Side-chain changes in a minibinder against a bacterial heme-binding protein

The surface that the binder covered on this bacterial heme-binding protein centred on a long loop, flanked by helices that mixed hydrophobic and charged side chains. The binder was a helical miniprotein of 81 residues. All structures and binding effects described here were computed, and only experiment could confirm them.

Target sequence: MQVKKKLLTLLAGAAVSLSTSVFAQTLTYGAPITLDAAKKIAAAAATEAKKQNLTVVISIVDSSGTLTYLEKIDGTQLASVDVAIGKARTANNFKRPTKVFEDGVAGGRYVLLSLPEGTLLIEGGSPIVVDNKIIGAIGVSGATSQQDGQIAEAGLASLKKTK

Starting binder sequence: SEDEEDLKELEELLKELKEFVKEKFPENKEFAELIEKLKKFPKDKKVKAYIRIALRMKRAGFKKYHIEWAINDLKFYVEQQ

In the starting model, binder helix 3 ran across the target's E102, V105, A106 and L113 and reached the long loop, L115 to I122. Binder helix 4 covered the target's A79 to K87. Each mutant was compared with the parent, meaning the best design up to that point.

For this binder, E9W with R52I was predicted to hinder binding severely. On helix 1, W9 rested against the target's Y110, which E9 had only grazed. On helix 3, I52 kept the arginine's contacts with target Y110 and L113 and added V105. Elsewhere, binder D73 gained a hydrogen bond to target S145, but binder F62 and W69 lost target G118 and L120, respectively. A looser hold on the loop may have been the cost, though neither mutation could be singled out.

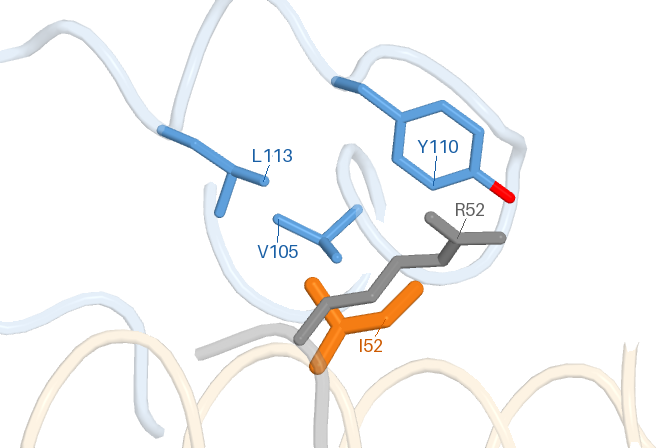
R52I beside target V105, Y110 and L113, with the old side chain gray, the new one orange and the target's residues blue. Throughout, dashed lines are the polar contacts of just the one model drawn; the text counts only contacts that most of the models share.

For modelled binding to the target, F62A was very harmful. F62, in the loop between binder helices 3 and 4, had lain against the target's E117 and G118. With alanine there, the binder could not be placed with confidence. A methyl group probably could not replace a broad ring over the backbone left exposed by a glycine.

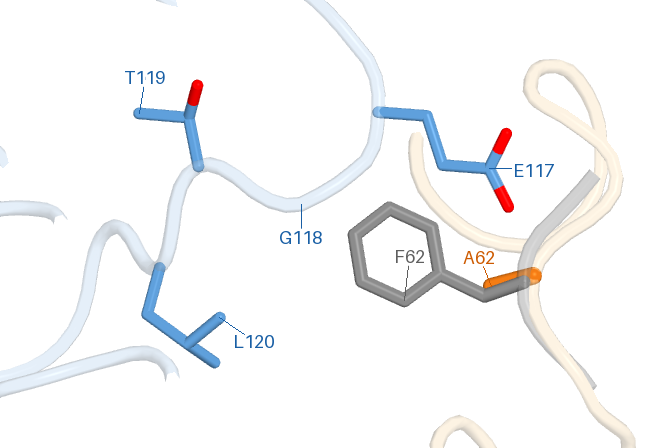
F62A, laid onto the parent's pose, with target E117, G118, T119 and L120.

The Y65K mutant was dropped, as it was expected to bind far worse. On helix 4, Y65 had touched the target's A79 and hydrogen-bonded to D82. Lysine could in principle pair with that aspartate, yet no reliable complex emerged, suggesting that an opposite charge was not enough here.

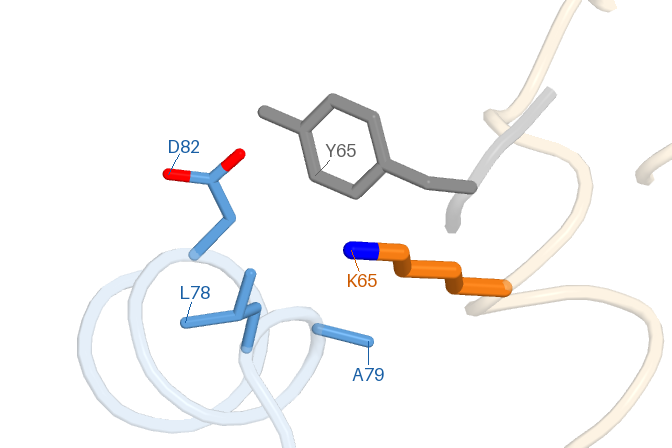
Y65K with target L78, A79 and D82.

The mutation H66L greatly helped predicted binding, and this mutant became the parent. On helix 4, H66 had only brushed the target's D82, and L66 lay just as lightly against A79, D82 and V83. Leucine may have suited the nonpolar alanine and valine better than histidine did, but such faint contacts did not explain so large a gain.

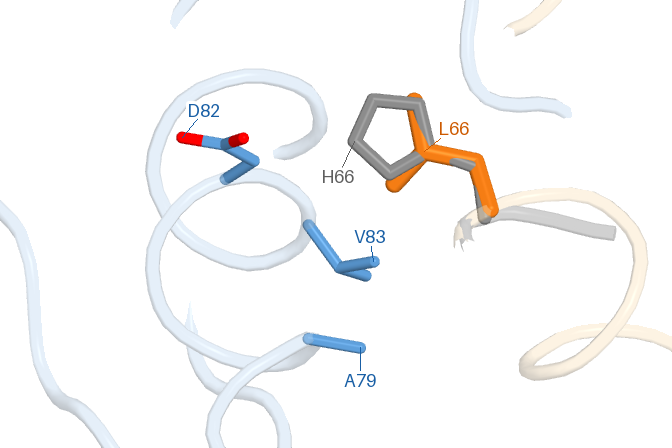
H66L with target A79, D82 and V83.

Together, W69L and F76Q did great harm to computed binding. Both lay on helix 4, where W69 had spanned the target's A79, V83, K87, L120 and I122, and F76 had covered A143 and T144. The mutant had no dependable binding pose. Loss of the large indole bridging the target's helix and loop was a plausible cause, although W69L was not tried alone.

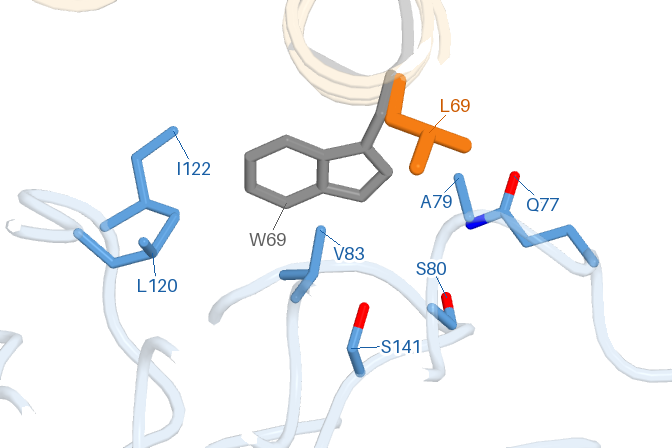
W69L, laid onto the parent's pose, with target residues including A79, V83, L120 and I122.

The mutant carrying R56E and F62L was set aside because it was predicted to bind worse. From helix 3, R56 had hydrogen-bonded to the target backbone at L113, L115, P116 and T119, and leaned on L113 and L121. E56 merely touched L113; glutamate cannot donate hydrogen bonds to backbone carbonyls as arginine can. L62 kept target E117 but lost G118. Binder R52 also lost target V105 and L113, while binder Q80 gained T144. Either mutation could have contributed to the decline.

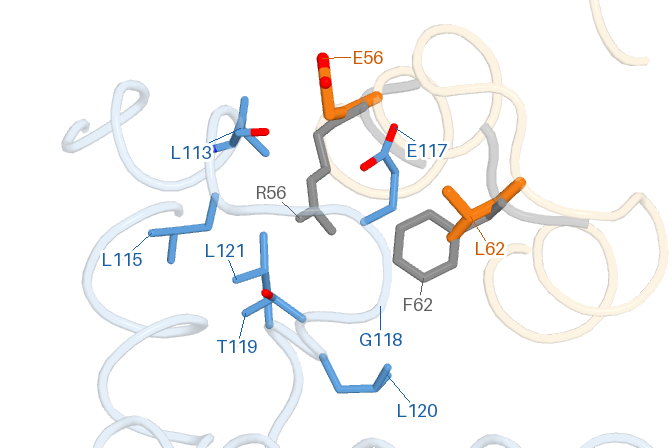
R56E and F62L with target L113, L115 and E117 to L121.

For this binder, F76A was about neutral in predicted binding and was not kept. The phenylalanine had covered the target's A143 and T144, whereas alanine scarcely reached T144. The ring thus seemed dispensable, which strengthened the suspicion against W69L in the earlier pair.

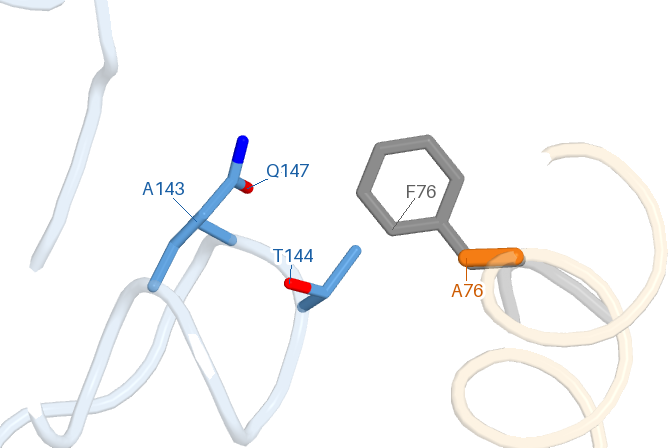
F76A with target A143, T144 and Q147.

For binding to the target, R52F was computed to be very harmful. In this parent, R52 lay along target V105, Y110 and L113 and hydrogen-bonded to Y110. F52 still touched Y110 and L113 but lost V105 and the hydrogen bond. Binder Y50, F62 and Y65 also lost interactions with target S145, E117 and D82, respectively, although binder D73 gained a hydrogen bond to S145. Arginine's flexible stem and polar tip apparently suited this site better than a purely hydrophobic group, a reading consistent with the mutant containing R52I.

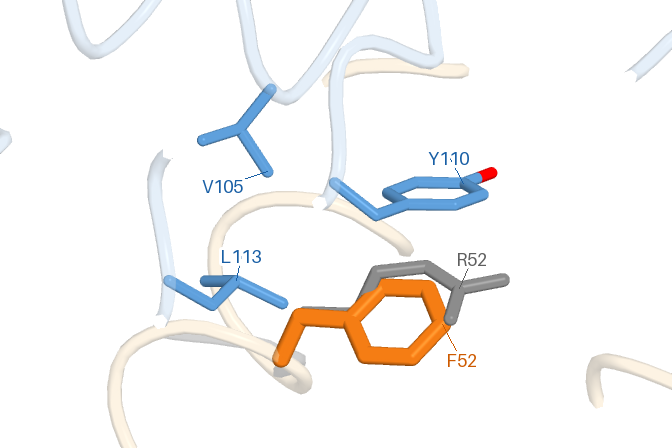
R52F with target V105, Y110 and L113.

The mutant combining R56Q and A60L was dropped for weaker predicted binding. Q56 still touched the target's L113 and bonded to its backbone, but lost the other backbone bonds and the contact with L121. Further along helix 3, L60 met target E117 just as alanine had. The shorter reach of glutamine offered a likely explanation, though the effect of A60L was not separated.

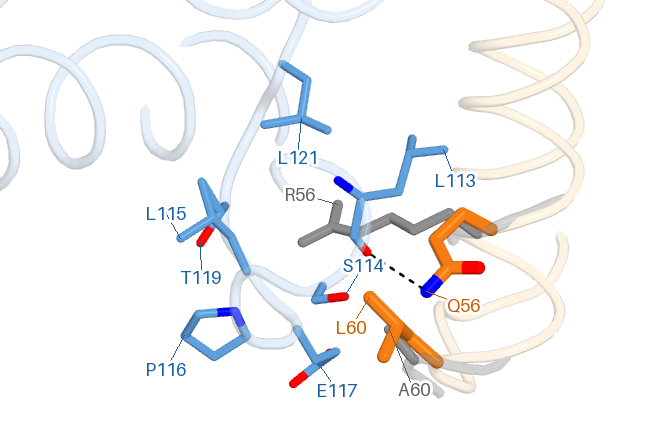
R56Q and A60L with target L113 to E117, T119 and L121.

Pairing K46N with F62A strongly hindered modelled binding. On helix 3, K46 had formed a salt bridge with the target's E102, while F62 had covered E117 and G118. The mutant's position on the target was left uncertain. Since F62A alone had done similar damage in an earlier parent, the result said little about K46N.

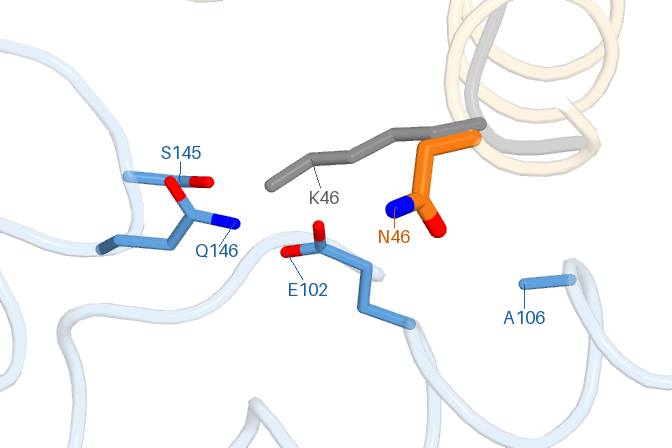
K46N with target E102, A106, S145 and Q146.

For predicted binding, Y50K with A60Q was beneficial, and both joined H66L in the new parent. On helix 3, K50 preserved the tyrosine's hydrogen bond to target S145 and replaced simple contact with E102 by a salt bridge, while binder K46 lost its own bridge to that glutamate. Q60 kept contact with target E117 and added a hydrogen bond to the L115 backbone. Binder D73 now touched target I122 but also approached the like charge of E102. Either new polar interaction could have accounted for the gain.

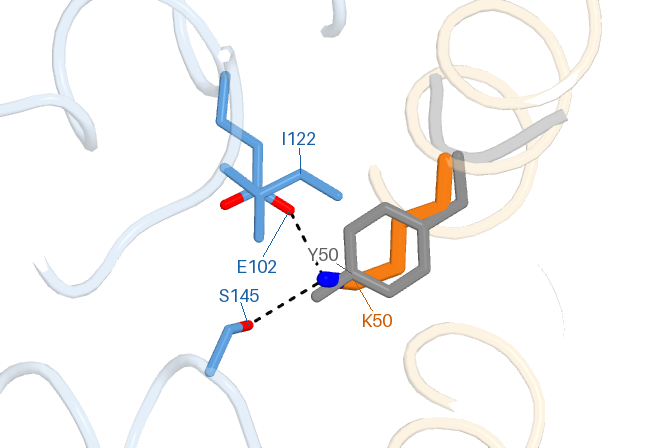
Y50K with target E102, I122 and S145.

The A49L mutant was discarded, with far worse expected binding. On helix 3, A49 had fitted against the target's V105 and A106, and with leucine no convincing arrangement of the two proteins was found. The helices probably approached too closely to admit a larger side chain.

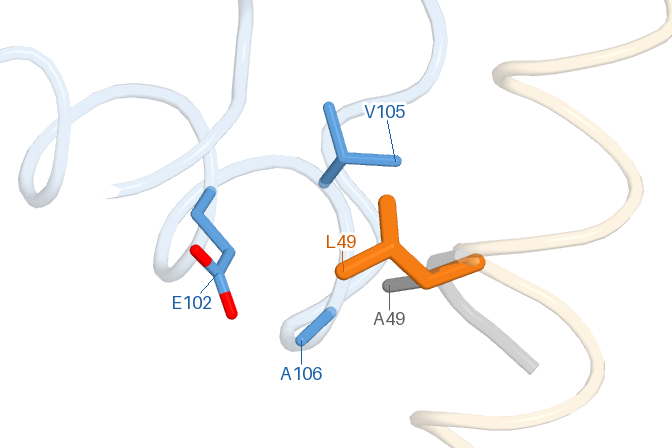
A49L with target E102, V105 and A106.

In this binder, K46L with Q60H left computed binding about the same, and the parent stood. L46 settled against the target's E102, whereas K46 had by now only skimmed E102 and A106. H60 retained the hydrogen bond to the target's L115 backbone and touched S114 in place of E117. With binder K50 supplying the salt bridge, a charge at position 46 appeared unnecessary.

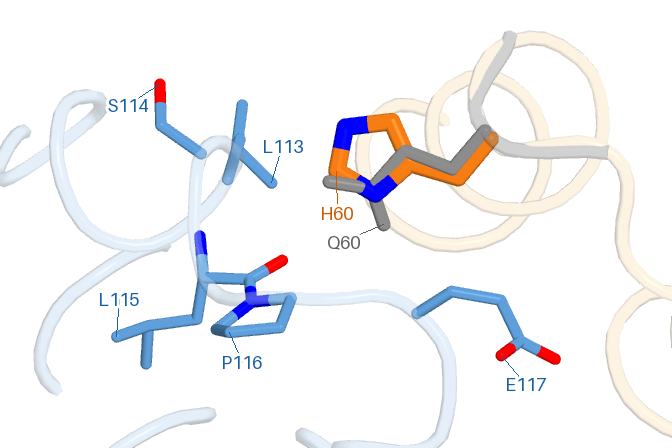
Q60H with target L113 to E117.

For modelled binding, Y65Q with L66M was inconsequential, and neither was carried forward. Q65 touched the target's L78 and A79 but gave up the tyrosine's packing and hydrogen bond with D82. M66 pressed against target D82, V83 and L120, where leucine had made only light contacts. Binder K63 gained a salt bridge to target D82, and binder Q60 lost target E117. These gains and losses may have cancelled.

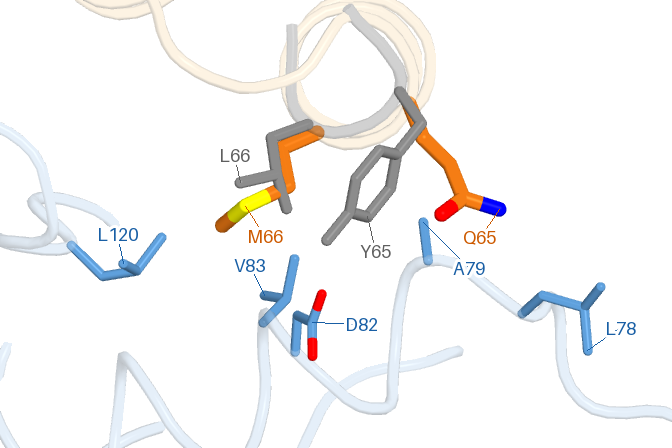
L66M and Y65Q with target L78, A79, D82, V83 and L120.

The mutant with F20L and F62W was kept, as it was predicted to bind better. Position 20, on helix 1, had no persistent target contact before or after. W62 held the phenylalanine's contacts with target E117 and G118 and extended over T119 and L120. Wider coverage of the loop by the indole was the likelier cause, although an indirect effect of F20L could not be excluded.

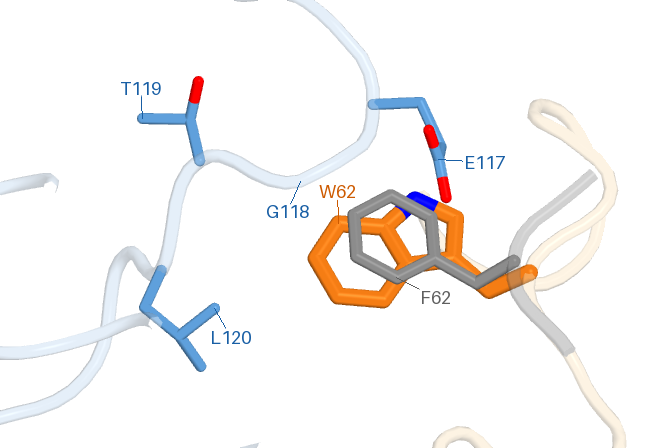
F62W with target E117, G118, T119 and L120.

This last mutant was the best design overall. It carried F20L, Y50K, A60Q, F62W and H66L, had a confidently modelled interface, and was predicted to bind far better than the starting design.

Final binder sequence: SEDEEDLKELEELLKELKELVKEKFPENKEFAELIEKLKKFPKDKKVKAKIRIALRMKRQGWKKYLIEWAINDLKFYVEQQ

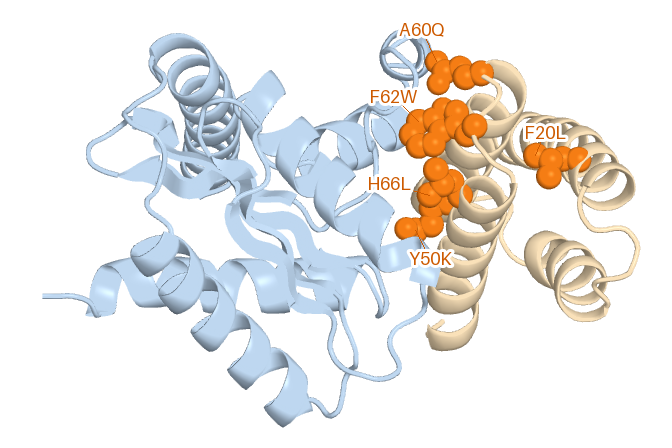
The final complex, with the target pale blue, the binder pale orange and the side chains that differed from the start as orange spheres.

The predictions favored a binder that held the target's long loop, with arginine at binder position 56 bonding to its backbone, a large aromatic ring at 62 lying across it, and tryptophan at 69 bridging it to the neighbouring helix. Along binder helix 3, they favored a small alanine at 49, arginine at 52 against target Y110, and the combination of lysine at 50 near target E102 with a hydrogen-bonding side chain at 60. On binder helix 4, leucine was much preferred to histidine at 66, and tyrosine served at 65, as did glutamine when paired with methionine at 66. Binder position 76 was tolerant, and so apparently was 46 once K50 was present. The changes to avoid were added bulk at 49, a purely hydrophobic residue at 52, lysine at 65, loss of the ring at 62 and, judging from double mutants, smaller side chains at 56 or 69.